# Changing a minibinder against ribonuclease H

The target was bacterial ribonuclease H: MTLAPSSVLIYTDGACTGNPGPGGWACIVSLPDGTVHELGGGVKETTNNRMEMAAAIRALAMLELKEATPIVLYTDSSYVIKGITQWIWGWRSRGWKSADGKDVANRELWEELLRQVTRLKPSSVDWRYVRGHSGYAGNERCDEIAVSFAKSKPEQLYVGPRDGYFIDLNELPDAEPIPENKKPSTAGGSTGYGKGSSTGYGNKGGNGGSGPTTYLSYHNGVLQRHKSWAECERRVKGQSGAKFKKAKSPSEEREILIGWGLDPQMRIE

The starting minibinder was: MSDEIILPIEFDDDPFYAKIKDGKVYFGEDPDDLEDLDLTKKELKQFLKGISKQLSPEEKKLVEKIVSKNFGDDFKLED

Computed backbone of the complex, before any changes:
Amino acid sequence: MTLAPSSVLIYTDGACTGNPGPGGWACIVSLPDGTVHELGGGVKETTNNRMEMAAAIRALAMLELKEATPIVLYTDSSYVIKGITQWIWGWRSRGWKSADGKDVANRELWEELLRQVTRLKPSSVDWRYVRGHSGYAGNERCDEIAVSFAKSKPEQLYVGPRDGYFIDLNELPDAEPIPENKKPSTAGGSTGYGKGSSTGYGNKGGNGGSGPTTYLSYHNGVLQRHKSWAECERRVKGQSGAKFKKAKSPSEEREILIGWGLDPQMRIE
Amino acid sequence: MSDEIILPIEFDDDPFYAKIKDGKVYFGEDPDDLEDLDLTKKELKQFLKGISKQLSPEEKKLVEKIVSKNFGDDFKLED
Repeated sequence: MTLAPSSVLIYTDGACTGNPGPGGWACIVSLPDGTVHELGGGVKETTNNRMEMAAAIRALAMLELKEATPIVLYTDSSYVIKGITQWIWGWRSRGWKSADGKDVANRELWEELLRQVTRLKPSSVDWRYVRGHSGYAGNERCDEIAVSFAKSKPEQLYVGPRDGYFIDLNELPDAEPIPENKKPSTAGGSTGYGKGSSTGYGNKGGNGGSGPTTYLSYHNGVLQRHKSWAECERRVKGQSGAKFKKAKSPSEEREILIGWGLDPQMRIE
Repeated sequence: MSDEIILPIEFDDDPFYAKIKDGKVYFGEDPDDLEDLDLTKKELKQFLKGISKQLSPEEKKLVEKIVSKNFGDDFKLED
């Protein structure tokens, strides 16, 4: 697969020798002017996910584009891709707070990544997943650089003509689907995190509150309670003006009714 | 036929609304107070592909129709 000649091509990678622990980030940026820039840095105490994010942020931050330019970014971090293309909208909508009222993990890096993506408009980033250790020279070189910074033995970074670059960037990775998080057969999501990580999921989707989770729907003057998202979705799907929300307790149900402008004692069918 | 659709979707196990109208995505927890995400055409298509598995076949057809009409191309969602 090939890129249009005027495209920006980016590979990114992060590495960490613990979680937390010493880490490094790296990116390779090939510009339309025919130059290649390797960037990298180290952090004494960090995580894999933070280094993956730092690599993407730094790669985008160095771009100075005068016209709409295609940007293709390869990463082996499903966390970065899912975060910037899907999760970030819910986080921003809720004021960057998780269910327990604390800031979303890595909030400051997500805000910065979103700022860089927004700054580059009308240029858009095409986020592409590459499987780690898959043999693609750009990804492997980024891993080498990132590891070198994590070990405080930094590689010498190339800046110069693409024609003189010792890494072959002409063979692009095949498009690969982003790995799905494994999920029980119940509604709702679960997530995987980080490159090379086999750690469990975060606190997302925990429903061990003080009562059973319910879903409320309101449409055409009728308020209904559902025991599952699937039941609620069936009612509200395709219905203009339908309202719905998840409640973790009877008191949250009341708050939802009040927020919808309804009588908190309204009968729930 | 409406030139808009409101989609109930789930992010991080919580329900949200996504409204697709006039080549834009509006998003939030309150259907009466949705935020324009200010997405480019490419970002909008990427957003929709990311939620594609949550959409019914009927919703996919409507989204494809609305987006294709607004951008003048043949937009398709994956199953």

All structures and binding effects described here are model predictions, and none should be taken as a laboratory result.

## Round 1: F16M

We began with F16M, in the binder's second strand, where phenylalanine had rested against the target's G90 and R94. The change was predicted to be advantageous, giving a new incumbent. Methionine only grazed G90, S93 and R94, but the binder's F11 moved from target Q86 to G90 and W91. Perhaps the flexible side chain let that neighboring ring settle.

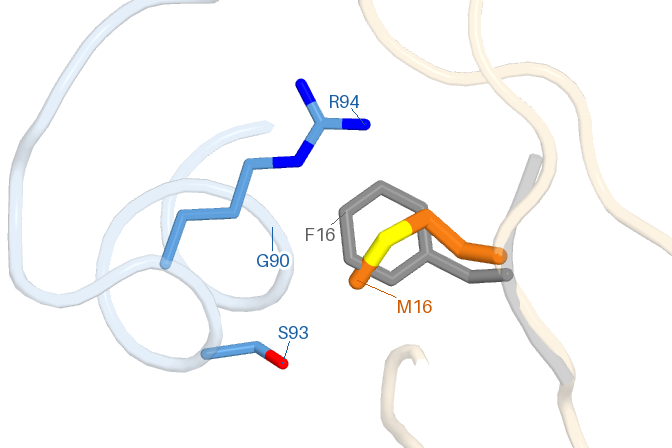
F16M beside target G90, S93 and R94, with the old side chain gray, the new one orange and target residues blue. Only one of the repeated predictions is pictured each time, with dashes for its possible hydrogen bonds; a bond that most other predictions lack is treated as absent in the text.

## Round 2: F11L and F27L

Next, two strand phenylalanines became leucines. F11 had touched the target's W87, G90, W91 and R94, and F27 had covered W89 and G90. Together they were predicted to be severely damaging, and the incumbent stayed. No reliable binding arrangement emerged, possibly because this aromatic patch lost too much cover.

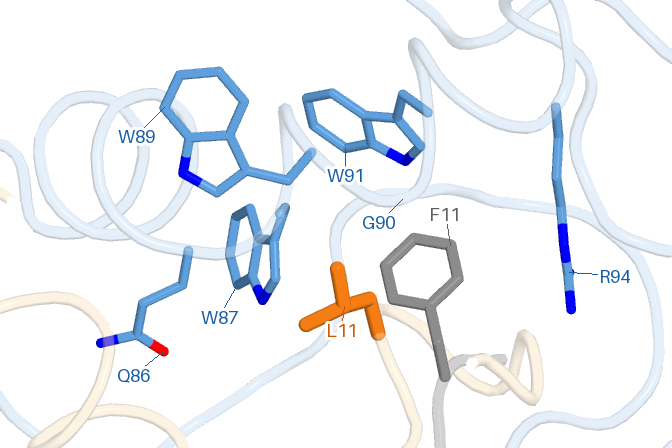
F11L overlaid on the earlier pose, with target Q86, W87, W89, G90, W91 and R94.

## Round 3: F11Y, M16W and F47L

This round enlarged F11 and M16, both near target G90 and R94, and shrank F47, a first-helix residue lying on target W89. The combination was predicted to be highly damaging and was dropped. With no trustworthy pose, we could not separate possible crowding from lost packing.

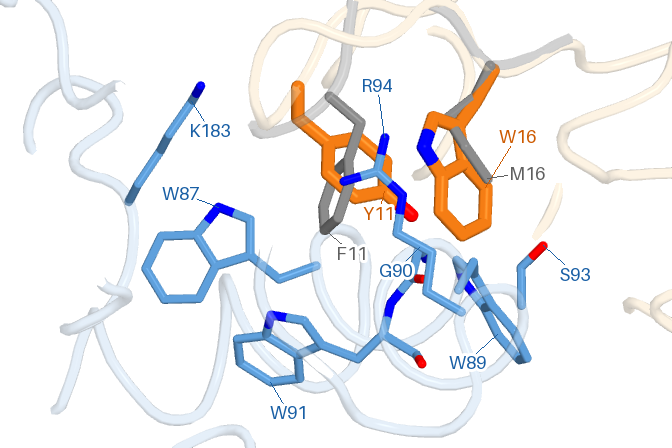
F11Y and M16W overlaid on the earlier pose, with target W87, W89, G90, W91, S93, R94 and K183.

## Round 4: F27L

What about F27L alone, removing the third strand's ring from target W89 and G90? It was predicted to be severely damaging and was set aside. The model could not place the binder convincingly, suggesting that this particular incumbent depended on the ring.

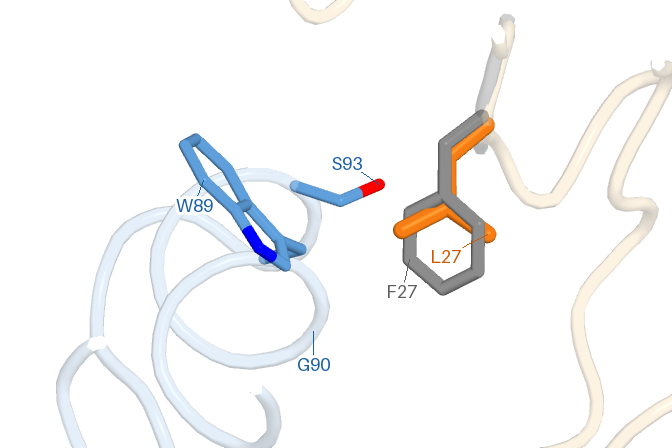
F27L overlaid on the earlier pose, with target W89, G90 and S93.

## Round 5: P31S and K42L

The binder's P31, in a loop, had no lasting target contact, while K42, in the first helix, formed a salt bridge with target D126. Replacing both was predicted to be strongly advantageous, and this became the incumbent.

L42 packed against the target's S124 and D126, and S31 brushed F244 and K245. The binder's D32 gained a salt bridge to K245, and its T40 a hydrogen bond to S124. Snugger packing or a freer loop might explain the gain, but neither change was tested alone.

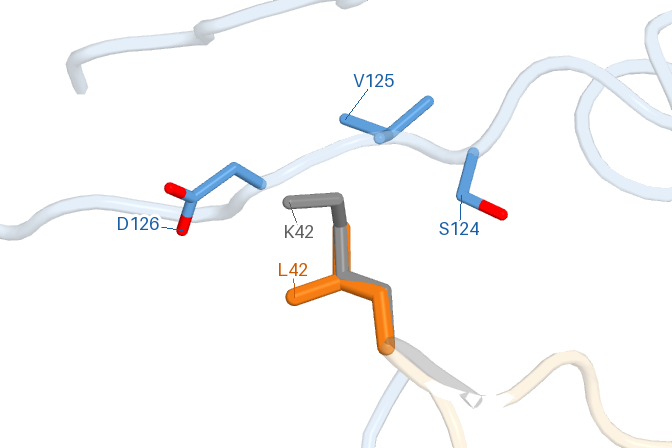
K42L by target S124, V125 and D126, with the old binder overlaid on the new pose.

## Round 6: F27L and D30E

Here F27L, over target W89 and G90, came with D30E, at a loop aspartate paired with target K245. The pair was predicted to be damaging, so the incumbent held. E30 kept the salt bridge, but L27 reached only W89, and the binder's D14 lost target Y215 and its packing on K246. Those losses may have outweighed gains elsewhere.

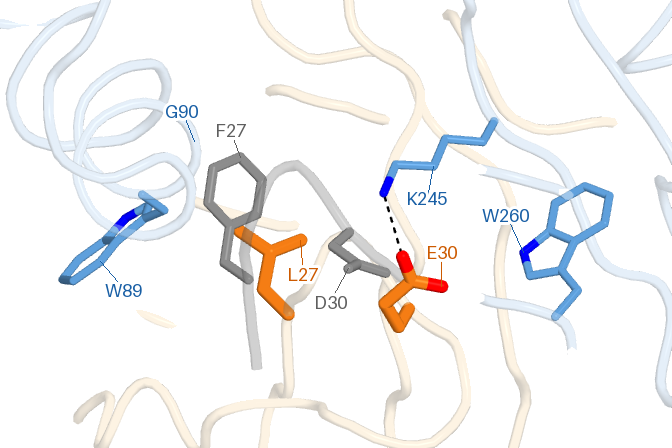
F27L and D30E with target W89, G90, K245 and W260.

## Round 7: F11L and V63I

The binder's F11 had been touching target W87, G90 and R94, whereas V63, in the second helix, had no regular target partner. Changing both was predicted to be damaging, and neither was kept. L11 touched only Q86, and I63 stayed off the interface. The binder's D12 traded its salt bridge with target R94 for contacts with W87 and W91. The contacts offered no clear cause.

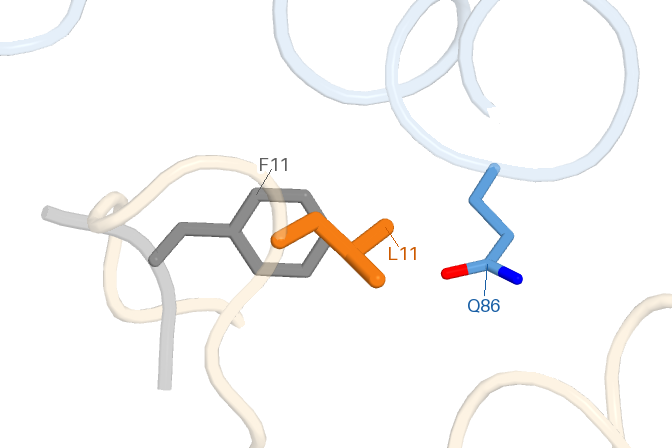
F11L by target Q86, with the old binder overlaid on the new pose.

## Round 8: E10F, L42K and G50K

On the binder, E10 had no consistent contact, L42 lay against target S124 and D126, and G50 hydrogen-bonded through its backbone to target Q86. These three changes were predicted to be very damaging and were discarded. No dependable pose remained. Lysine may have been too bulky for the glycine's place, though that change was never isolated.

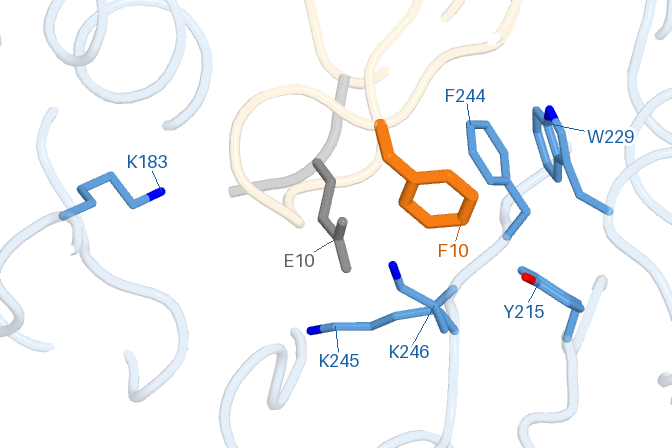
E10F with target K183, Y215, W229, F244, K245 and K246.

## Round 9: K53P and E59K

We then came to two helical positions: K53 had a salt bridge to target E180, and E59 touched target K237. The changes were predicted to be tolerated, with no real gain, so the incumbent remained. Each new residue merely skimmed the old partner, suggesting that these contacts contributed little, or that new packing on target P184 compensated.

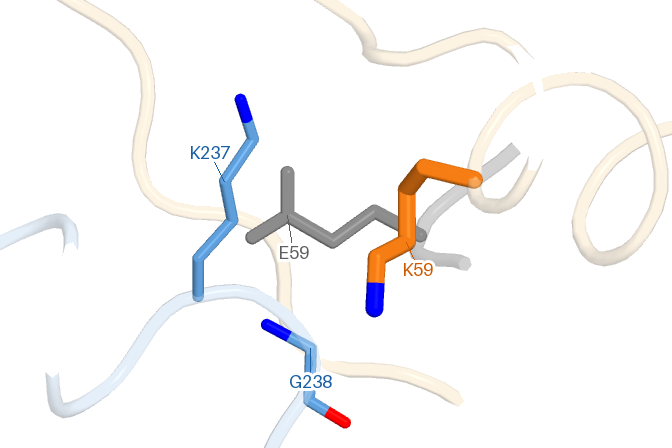
E59K with target K237 and G238.

## Round 10: E35Q, L37V and Q46E

In a binder loop, E35 paired with target R92 and L37 leaned on W89. Helical Q46 touched T85 and hydrogen-bonded to the backbone of target V125 and W127. The prediction for this trio was severely damaging, and it went no further. No credible pose was found. Glutamate cannot donate hydrogen bonds as glutamine does, but lost charge at 35 or reach at 37 could also have mattered.

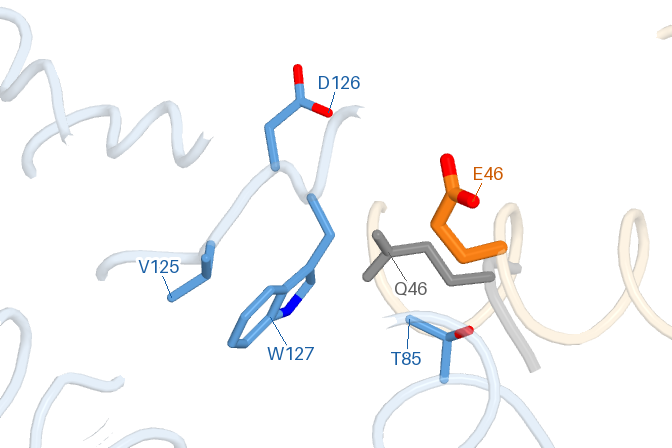
Q46E with target T85, V125, D126 and W127.

## Round 11: D14E, F27Q and D30S

The binder's D14 had engaged target Y215 and K246, F27 covered W89 and G90, and D30 paired with K245. Altering all three was predicted to be damaging, leaving the incumbent in place. The pose shifted: E14 barely reached R94 and F244, Q27 kept W89, and S30 lost contact. Giving up salt bridges to both lysines probably contributed.

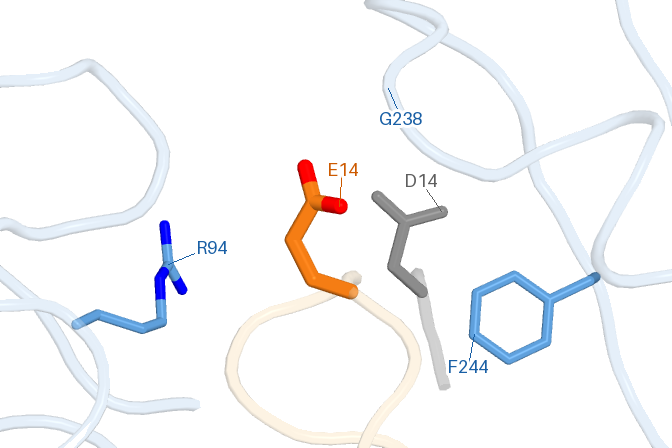
D14E with target R94, G238 and F244, with the old binder overlaid on the new pose.

## Round 12: F27W, E29I and E35Y

This time F27, over target W89 and G90, grew larger, while the binder's E29 and E35, paired with target R94 and R92, became uncharged. The set was predicted to be highly damaging and was not adopted. The binder shifted, and although W27 hydrogen-bonded to the backbone of W89, both salt bridges vanished. The arginines probably favored acidic partners.

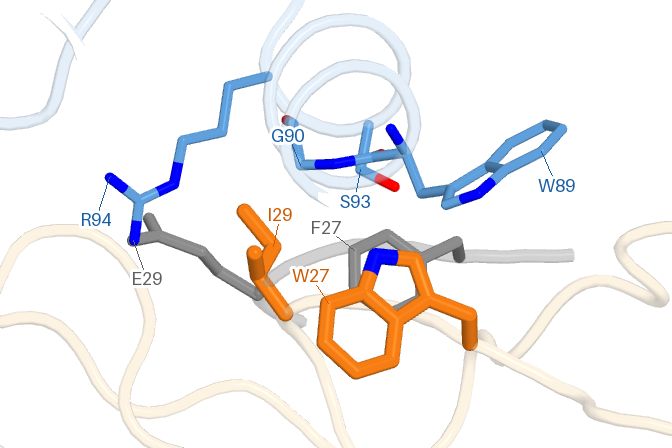
F27W and E29I with target W89, G90, S93 and R94.

## Round 13: F11L, F27L and D30E

Now three familiar changes came together, at F11 (against target W87, G90 and R94), F27 (against W89 and G90) and D30 (paired with K245). They were predicted to be advantageous, and the design became the incumbent.

L11 touched Q86, L27 rested on W89, and E30 retained K245. The binder's D12 took up target W87 and W91, and its P8 regained V236. Only F11L separated this design from round 6, so leucine helped in this setting. Yet round 7 showed a similar rearrangement, and the contacts did not explain the opposite outcomes.

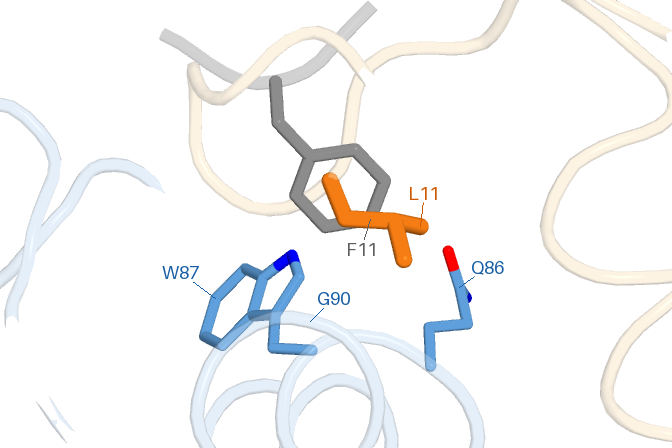
F11L with target Q86, W87 and G90, with the old binder overlaid on the new pose.

## Round 14: E78D

E78D shortened an acid near the binder's C-terminus that had no persistent target contact. It was predicted to be tolerated, with essentially no effect, and the incumbent stood. Aspartate also stayed clear of the target, which likely explains the indifference.

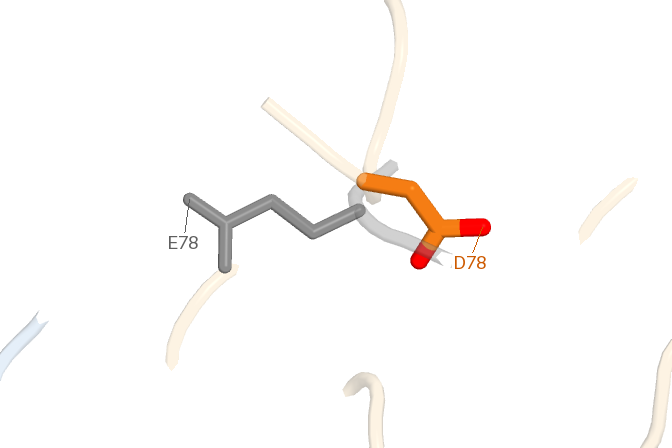
E78D, with no target residue near enough to draw.

## What the predictions favored

The best design came from round 13 and was predicted to be far better than the start, with a confidently modelled interface. It carried F11L, F16M, F27L, D30E, P31S and K42L: MSDEIILPIELDDDPMYAKIKDGKVYLGEESDDLEDLDLTKLELKQFLKGISKQLSPEEKKLVEKIVSKNFGDDFKLED

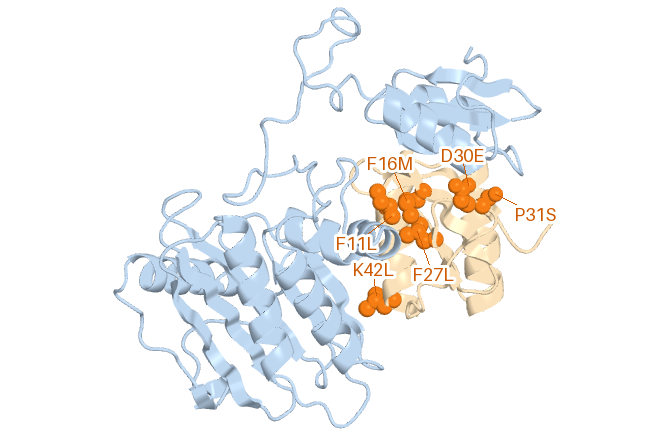
The final complex, with the target pale blue, the binder pale orange and changed side chains as orange spheres.

The predictions favored hydrophobic cover for two target patches. The binder's L27, L37, L39 and F47 surrounded W89, while P8 and P15 lay on W229 and F244, with Y17 also on F244. Methionine was preferred to phenylalanine at binder position 16. Leucine suited 42, at least alongside S31, and Q46 supplied hydrogen bonds to target D126 and W127.

Around those patches, the models favored acids facing the target's basic residues: binder D14 and E29 toward R94, E30 toward K245, E35 toward R92 and E43 toward K121.

The predictions argued against combinations that stripped several salt bridges to R92, R94, K245 or K246, and against shrinking F27 on its own. Leucines at 11 and 27 were favored only together, in a binder that also carried E30, S31 and L42.